Researcher: The target is the bacterial molybdopterin synthase sulfur carrier subunit: MAVKVIIPTALRQYTAGQSTVTVEGATVGEALQQLTAQHPEFGQQIFDAAGQLRSFVNIYRNDDDVRYLDGLQTTISDRDDLSIIPAIAGGL

The starting antibody Fv, numbered sequentially along its heavy (H:) and light (L:) chains, is: VH: QVQLVQSGAEVKKPGSSVKVSCKASGGSLRNYYIHWVRQAPGQGLEWIGRIVVRYGVTNYNQKFKGRATITADKSTSTAYMELSSLRSEDTAVYYCARADYDDEDFLAYWGQGTLVTVSS VL: QIQLTQSPSSLSASVGDRVTITCSASSSVGGDYWYQQKPGKAPKAWIYYATNLHSGVPSRFSGSGSGTDYTLTISSLQPEDFATYYCQQAGLLTSTFGGGTKVEIK

Predicted structure:
Amino acid sequence: MAVKVIIPTALRQYTAGQSTVTVEGATVGEALQQLTAQHPEFGQQIFDAAGQLRSFVNIYRNDDDVRYLDGLQTTISDRDDLSIIPAIAGGL
Amino acid sequence: QVQLVQSGAEVKKPGSSVKVSCKASGGSLRNYYIHWVRQAPGQGLEWIGRIVVRYGVTNYNQKFKGRATITADKSTSTAYMELSSLRSEDTAVYYCARADYDDEDFLAYWGQGTLVTVSS
Amino acid sequence: QIQLTQSPSSLSASVGDRVTITCSASSSVGGDYWYQQKPGKAPKAWIYYATNLHSGVPSRFSGSGSGTDYTLTISSLQPEDFATYYCQQAGLLTSTFGGGTKVEIK
């Protein structure tokens, strides 16, 4: 199942200049792994050396912050968009 | 066509706070960013921070972290920047600028600016 | 955090001259943007994503560069191009402006 991932401008240098990348996956985590497989340098920006999502990476499925859903296990469909928003969560 | 209208000029004393508003009209209601940029007299542009209006997510220039607070009210299409513990070097024109979803850093639309004067 | 050096800080040139303004970052950036500002006015969006002219910008303007070094060029300076030009470069979490280049026409 295909999902559109919207790439922040500062990271488009790691996705061949693309503002969106379409990947397959049933969950947010699977979609991000496919994105990393297609664009390894992008993956290095959003995951740390231990393979954990970096704390400044906020993922939204449409309107919803996935941290308040099932995190990386949040299910996705072909009608969903994933947005990657770099920010320090909570502003503190 | 997008328009940004800011609140009027303010005169403040050192140690007080100021809250500048920025009302957006026109354009898409989808994700957009409001940036705050200031310019002291005779000086260049200085980035303060931004907010993703749809999500309320903010990023700040470290220089202003702890003093600047950027908020937004989606129902009125209005963003706010509050600067606390004002000092004379905070005297500047404060601009809001809008960046659309497909380029969160390109400040395509600018408000008219709000002069904030900090003096005894 | 990105350190930007914009050069020159000011210049004087004649109508018809080719003018080049540079913006250098301390580290590689994902986006470079340019703004024109005239005295007493808000800045205007000018060039986005290093090379693209914003709507209404005359074709005598061009942008180029990648990585850390970017330029704005005016191929044939006109009287209405008298202004200050700012580069902006965006990092992942923050944004930074160059110090500006004031262009004066003799």
């Amino acid at each position: 199942m295909a999902v559109k991932v919207i790439i922040p401008t500062a990271l488009r240098q790691y996705t061949a200049g693309q503002s969106t990348v379409t990947v397959e996956g049933a969950t947010v985590g699977e979609a991000l792994q496919q994105l990393t497989a297609q664009h390894p340098e992008f993956g290095q920006q959003i995951f740390d050396a231990a393979g954990q999502l970096r704390s400044f990476v906020n993922i939204y499925r449409n309107d919803d912050d996935v941290r308040y859903l099932d995190g990386l296990q949040t299910t996705i469909s072909d009608r969903d968009d994933l947005s990657i928003i770099p920010a320090i969560a909570g502003g503190l | 066509q997008v328009q940004l209208v800011q609140s009027g000029a303010e005169v403040k004393k050192p140690g007080s706070s100021v809250k500048v508003s920025c009302k957006a009209s026109g354009g898409s209601l989808r994700n957009y960013y409001i940036h705050w940029v200031r310019q002291a007299p005779g000086q260049g542009l200085e980035w303060i921070g931004r907010i993703v209006v749809r999500y309320g997510v903010t990023n700040y220039n470290q220089k202003f972290k702890g003093r600047a607070t950027i908020t937004a009210d989606k129902s009125t299409s209005t963003a706010y920047m509050e600067l606390s513990s004002l000092r004379s070097e905070d005297t500047a024109v404060y601009y809001c600028a809008r960046a659309d979803y497909d380029d969160e850093d390109f400040l395509a639309y600018w408000g008219q600016g709000t002069l904030v004067t900090v003096s005894s | 955090q990105i350190q930007l050096t914009q050069s020159p800080s000011s210049l004087s040139a004649s109508v018809g001259d080719r003018v080049t303004i540079t913006c250098s970052a301390s580290s590689s950036v994902g986006g470079d943007y340019w703004y024109q500002q005239k005295p007493g006015k808000a800045p205007k969006a000018w060039i986005y994503y290093a090379t693209n002219l914003h709507s209404g910008v005359p074709s005598r303007f061009s942008g180029s560069g990648s990585g850390t070094d970017y330029t704005l060029t005016i191929s044939s300076l006109q009287p209405e191009d008298f202004a200050t030009y700012y580069c902006q470069q965006a990092g992942l979490l923050t944004s930074t402006f160059g110090g500006g280049t004031k262009v004066e026409i003799k």

Modeller: All structures and binding effects here are computed predictions, not laboratory measurements.

Researcher: Would L:p.Gly30Gln, in CDR-L1, be a step backward for this binder?

Modeller: No, the prediction is more like standing still. Glycine only grazes target Gln13, whereas glutamine rests against target Arg12 and Gln13 and hydrogen-bonds to the latter's backbone. The added contacts bring no clear advantage, so the starting design remains the baseline.

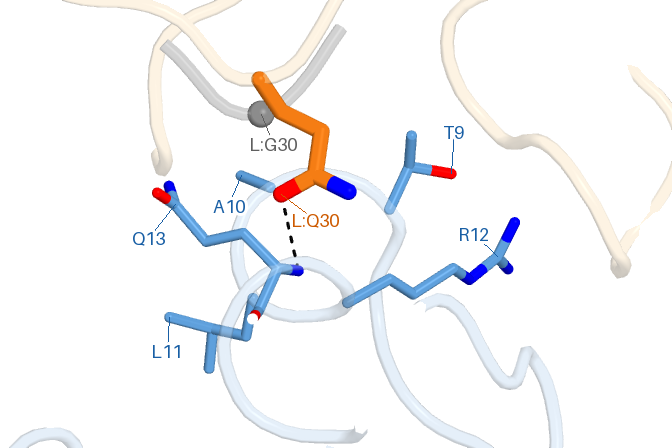
L:p.Gly30Gln beside target Thr9 to Gln13, with the old residue gray, the new one orange and target residues blue. These views use one predicted model apiece and draw its polar contacts as dashes; the text follows the consensus of the predictions, so the two can differ.

Researcher: Does L:p.Val29Asn, next door, strengthen the binder's hold?

Modeller: No, predicted binding stays roughly where it was. Both side chains merely brush target Gln13, so polarity probably matters little here. Valine stays.

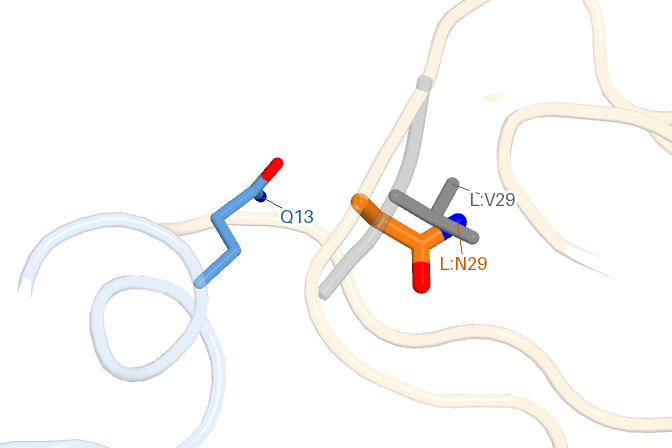
L:p.Val29Asn beside target Gln13.

Researcher: With H:p.Asp102Asn and H:p.Glu104Asp together in CDR-H3, does the variant bind less well than the baseline?

Modeller: No, it is predicted to bind better, and becomes the baseline. H:Asn102 sheds a negative charge while keeping its backbone hydrogen bond to target Arg12. The shorter H:Asp104 gives up packing against target Pro8, retains the contacts with target Thr9, and adds a bond to it from its own backbone. CDR-H2 also gains hydrogen bonds. Neither substitution can take the credit alone.

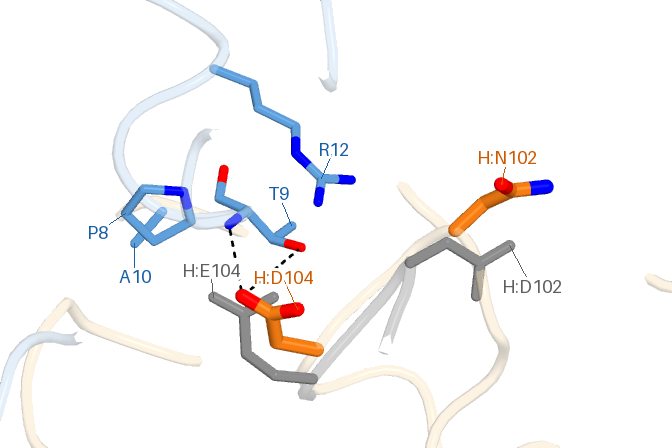
H:p.Asp102Asn and H:p.Glu104Asp with target Pro8, Thr9, Ala10 and Arg12.

Researcher: Is the H:p.Tyr55Pro variant, in CDR-H2, predicted to be the better binder?

Modeller: No, it is predicted to be far worse. Proline still lies against target Tyr60, Asp63 and Ile85, but loses tyrosine's hydrogen bonds to target Ser83 and the Asn62 backbone. It has no donor to offer and may also strain the loop, so tyrosine stays.

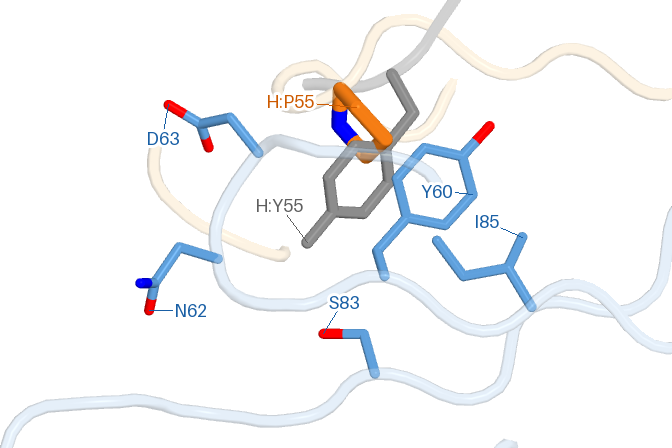
H:p.Tyr55Pro with target Tyr60, Asn62, Asp63, Ser83 and Ile85.

Researcher: Does H:p.Tyr55Trp leave binding intact?

Modeller: Yes, and it improves predicted binding. Like tyrosine, tryptophan covers target Tyr60, Asp63, Ser83 and Ile85 and bonds to the Asn62 backbone. The hydrogen bond to target Ser83 goes, as does one from H:Arg54 to target Asn62. The broader ring may fit more snugly, though the contacts alone do not explain the gain. It is carried forward.

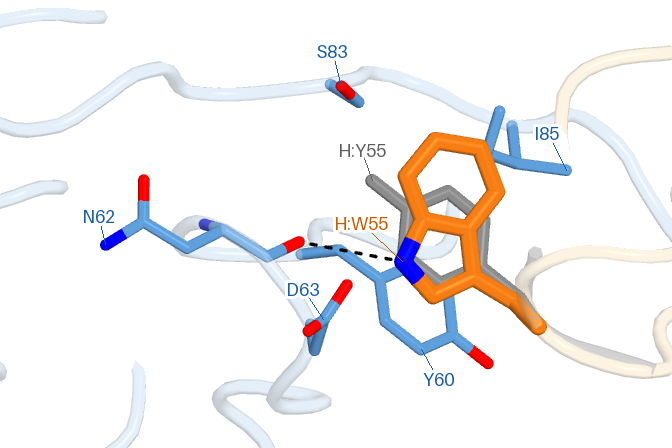
H:p.Tyr55Trp with target Tyr60, Asn62, Asp63, Ser83 and Ile85.

Researcher: Can the L:p.Gly31Val variant, in CDR-L1, out-bind the baseline?

Modeller: Yes, in the prediction it can. Glycine has no consistent contact, while valine settles against target Thr9. L:Tyr49 also picks up packing on that threonine, and L:Leu92 on target Ala10. A small hydrophobic side chain plausibly fills a gap beside this target helix. Valine joins the baseline.

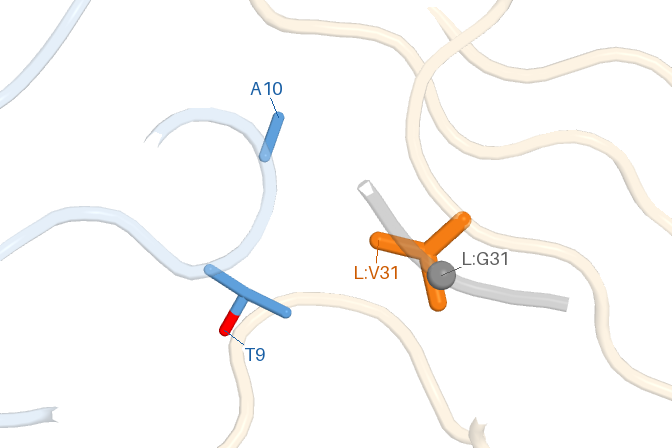
L:p.Gly31Val beside target Thr9 and Ala10.

Researcher: Would H:p.Arg30Lys in CDR-H1, together with H:p.Asp103Tyr in CDR-H3, be a step backward?

Modeller: Yes, modelled binding worsens sharply. In the baseline, H:Arg30 forms a salt bridge with target Asp63, which lysine fails to keep despite its positive charge. H:Tyr103, like the aspartate, only skims target Thr9 and Arg12, and H:Asn102 loses a hydrogen bond to target Ser19. The missing bridge is a plausible cause, but this round cannot separate the substitutions. Neither is kept.

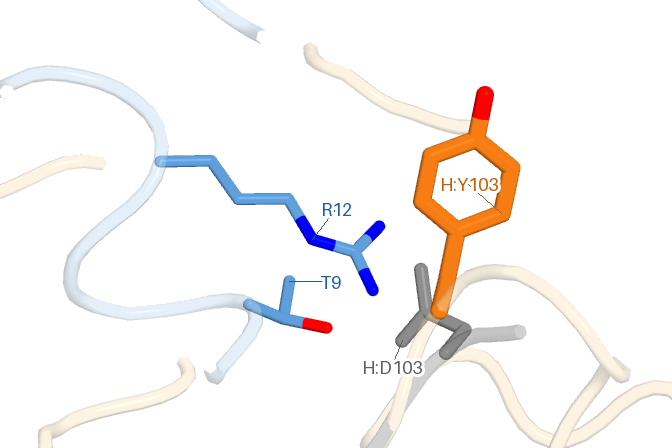
H:p.Asp103Tyr beside target Thr9 and Arg12.

Researcher: Does H:p.Trp55Leu strengthen the hold on the target?

Modeller: No, binding is predicted to weaken. Leucine preserves packing against target Tyr60, Asp63 and Ile85, but leaves Ser83 and cannot donate a side-chain hydrogen bond to the Asn62 backbone. New contacts from H:Val52 and H:Arg54 apparently do not compensate, suggesting that hydrophobic packing alone is insufficient here. Tryptophan stays.

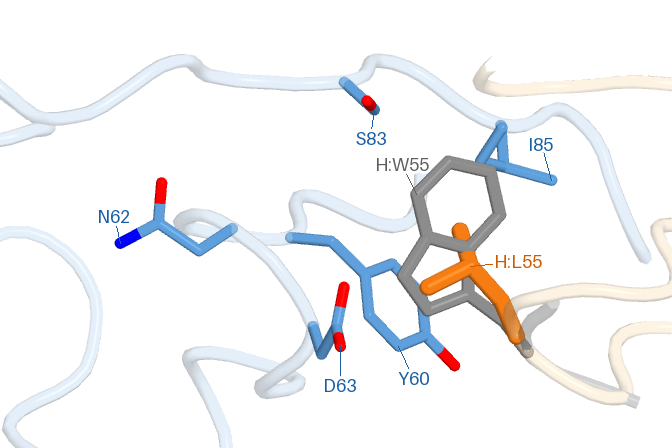
H:p.Trp55Leu with target Tyr60, Asn62, Asp63, Ser83 and Ile85.

Researcher: Does the H:p.Asp104Tyr variant bind less well than the baseline?

Modeller: Yes, far less well in the prediction. Tyrosine reaches target Ile6, Pro8 and Ile85 and bonds to the Ile84 backbone. Of aspartate's contacts with target Thr9, however, only the bond from the binder's backbone survives. H:Asn102 also loses its bonds to target Arg12 and Ser19. The bulky ring seems to disrupt a polar network worth more than the new packing, so aspartate stays.

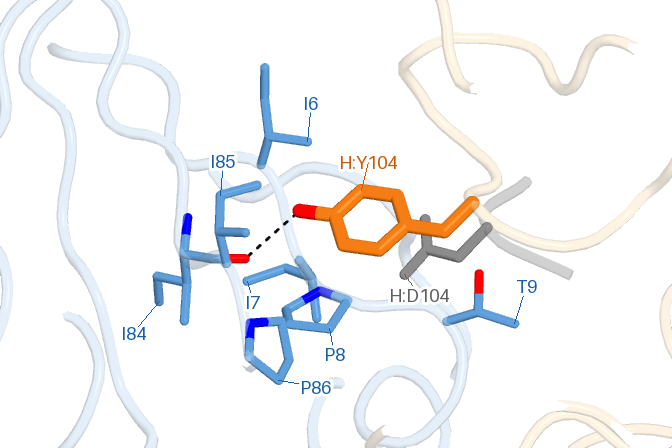
H:p.Asp104Tyr with target Ile6 to Thr9 and Ile84 to Pro86.

Researcher: Is the H:p.Arg54Tyr variant, in CDR-H2, predicted to be the better binder?

Modeller: No, it is predicted to be much worse. Arginine's salt bridge with target Asp63 disappears, and the binder shifts its pose, with tyrosine against target Ile88. H:Trp55 also loses its contacts with target Asn62 and Asp63. The charge pair probably helps position the whole loop, and arginine is retained.

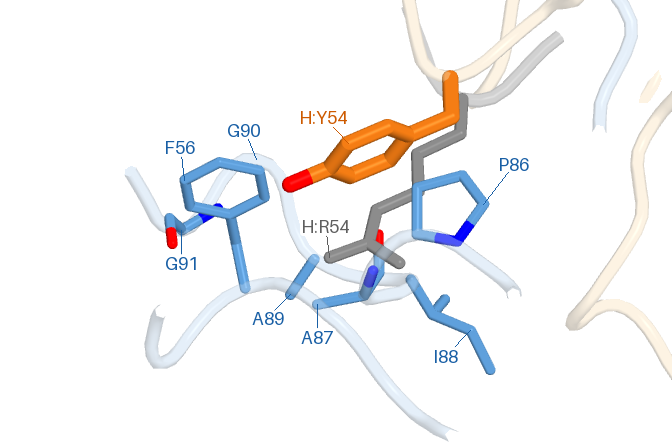
H:p.Arg54Tyr with target Phe56 and Pro86 to Gly91, the old binder overlaid on the new pose.

Researcher: Does H:p.Asp103Asn leave binding intact?

Modeller: Yes, computed binding is essentially untouched. Either residue makes only glancing contact with target Thr9 and Arg12, so the negative charge here looks dispensable. The baseline is unchanged.

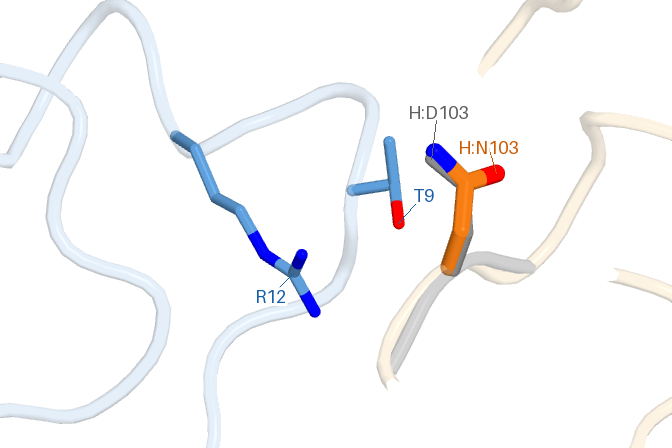
H:p.Asp103Asn beside target Thr9 and Arg12.

Researcher: Can the H:p.Trp55Gln variant out-bind the baseline?

Modeller: No, the prediction is a tie, and tryptophan stays. Glutamine keeps the packing on target Tyr60, Asp63 and Ile85 and the bond to the Asn62 backbone, and swaps packing on Ser83 for a hydrogen bond. Set beside leucine and proline, this suggests that a donor matters more than an aromatic ring. That cannot be everything, since tyrosine makes the same bonds yet trails tryptophan.

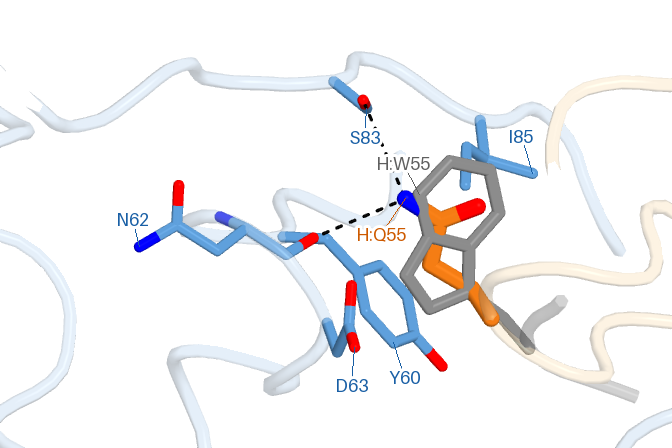
H:p.Trp55Gln with target Tyr60, Asn62, Asp63, Ser83 and Ile85.

Researcher: Would H:p.Asp104Gln be a step backward?

Modeller: Yes, binding is expected to worsen. Glutamine lies against target Pro8 and Thr9 and still bonds to Thr9 through its own backbone, but aspartate's side-chain hydrogen bonds to that residue are gone. A short carboxylate probably suits the start of this target helix, where backbone amides can donate to it. Aspartate is kept.

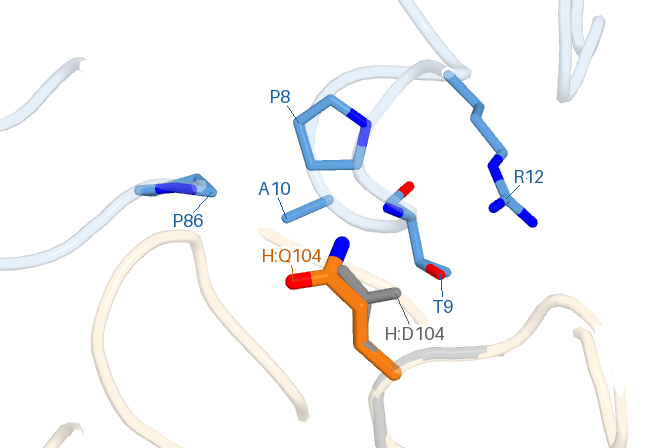
H:p.Asp104Gln with target Pro8, Thr9, Ala10, Arg12 and Pro86.

Researcher: Do H:p.Asn102Asp and H:p.Ala108Asp, both in CDR-H3, strengthen the binder's hold?

Modeller: No, predicted binding gets much weaker. H:Asp102 keeps the backbone bond to target Arg12 but loses asparagine's bond to target Ser19. Neither H:Ala108 nor its replacement has a lasting target contact. Two extra negative charges might unsettle an already acidic loop, but each substitution's share is unknown. Both are dropped.

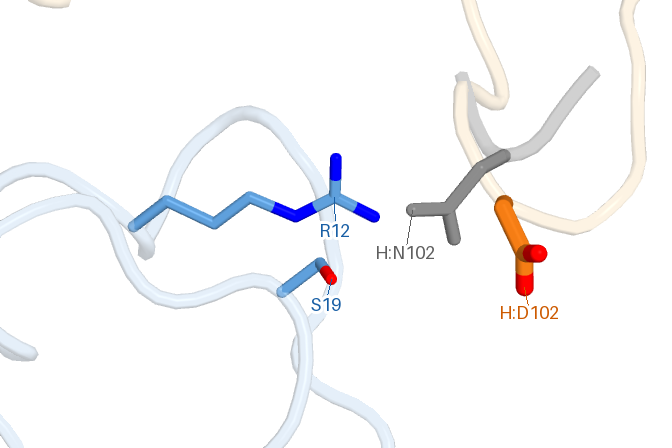
H:p.Asn102Asp beside target Arg12 and Ser19.

Researcher: Does the H:p.Tyr33Pro variant, in CDR-H1, bind less well than the baseline?

Modeller: Yes, it is modelled to bind far less well. Tyrosine only brushes target Ile85 and Pro86, and proline has no stable contact. L:Val31 comes off target Thr9, but that also happens in rounds that tie, so the contacts hardly explain the drop. Proline may distort the backbone or remove support for neighbouring loops. Tyrosine stays.

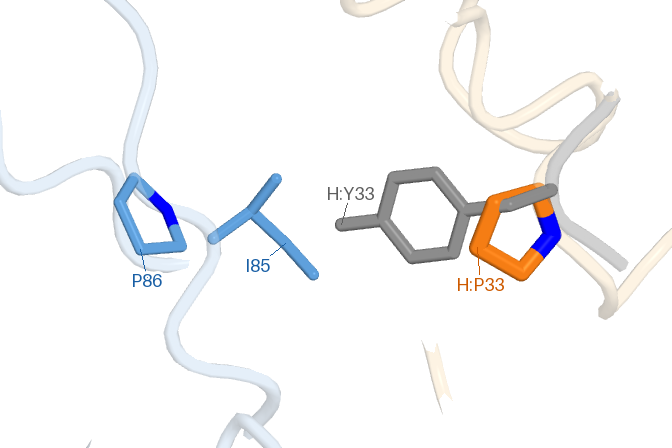
H:p.Tyr33Pro beside target Ile85 and Pro86.

Researcher: Is the H:p.Arg54Thr variant predicted to be the better binder?

Modeller: No, it is predicted to be far worse. Short, neutral threonine scarcely reaches target Asp63, and the salt bridge is lost. Farther away, H:Asn102 and H:Asp104 lose hydrogen bonds to target Ser19 and Thr9, respectively. As with tyrosine, the likely problem is removing a long, positive side chain, so arginine stays.

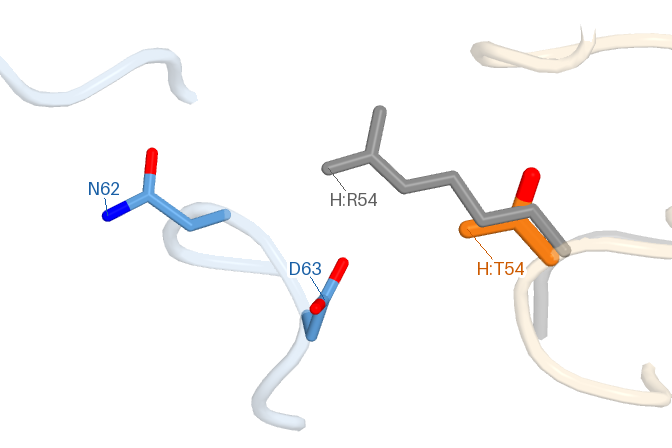
H:p.Arg54Thr beside target Asn62 and Asp63.

Researcher: Which design comes out best overall?

Modeller: The one carrying H:p.Tyr55Trp, H:p.Asp102Asn, H:p.Glu104Asp and L:p.Gly31Val. It is predicted to bind far better than the start, with a confidently modelled interface.

Its sequence is: VH: QVQLVQSGAEVKKPGSSVKVSCKASGGSLRNYYIHWVRQAPGQGLEWIGRIVVRWGVTNYNQKFKGRATITADKSTSTAYMELSSLRSEDTAVYYCARADYNDDDFLAYWGQGTLVTVSS VL: QIQLTQSPSSLSASVGDRVTITCSASSSVGVDYWYQQKPGKAPKAWIYYATNLHSGVPSRFSGSGSGTDYTLTISSLQPEDFATYYCQQAGLLTSTFGGGTKVEIK

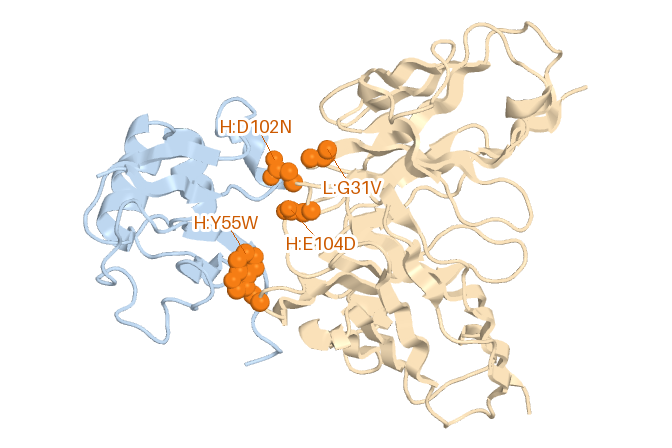
The whole final complex, with the target pale blue, the binder pale orange and side chains that differ from the start as orange spheres.

Researcher: What does this target want from a binder?

Modeller: The predictions favor positive charge facing target Asp63, supplied by H:Arg54 and probably helped by H:Arg30. Alongside, they favor a side chain that both packs over target Tyr60 and Ile85 and donates to the Asn62 backbone, as H:Trp55 or H:Gln55 does. At target Thr9 they prefer the short acid H:Asp104 and the small hydrophobic L:Val31.

H:Asn102 bonds to target Arg12 and Ser19, though its effect is never isolated. L:Leu92 and L:Leu93 cover target Phe56 and Pro86, and H:Val57 and H:Asn59 add contacts nearby, all untested by substitution.

The predictions disfavor proline in place of H:Tyr33 or H:Tyr55, neutral replacements for H:Arg54 or H:Asp104, and trading the hydrogen bonds at target Thr9 for bulkier packing.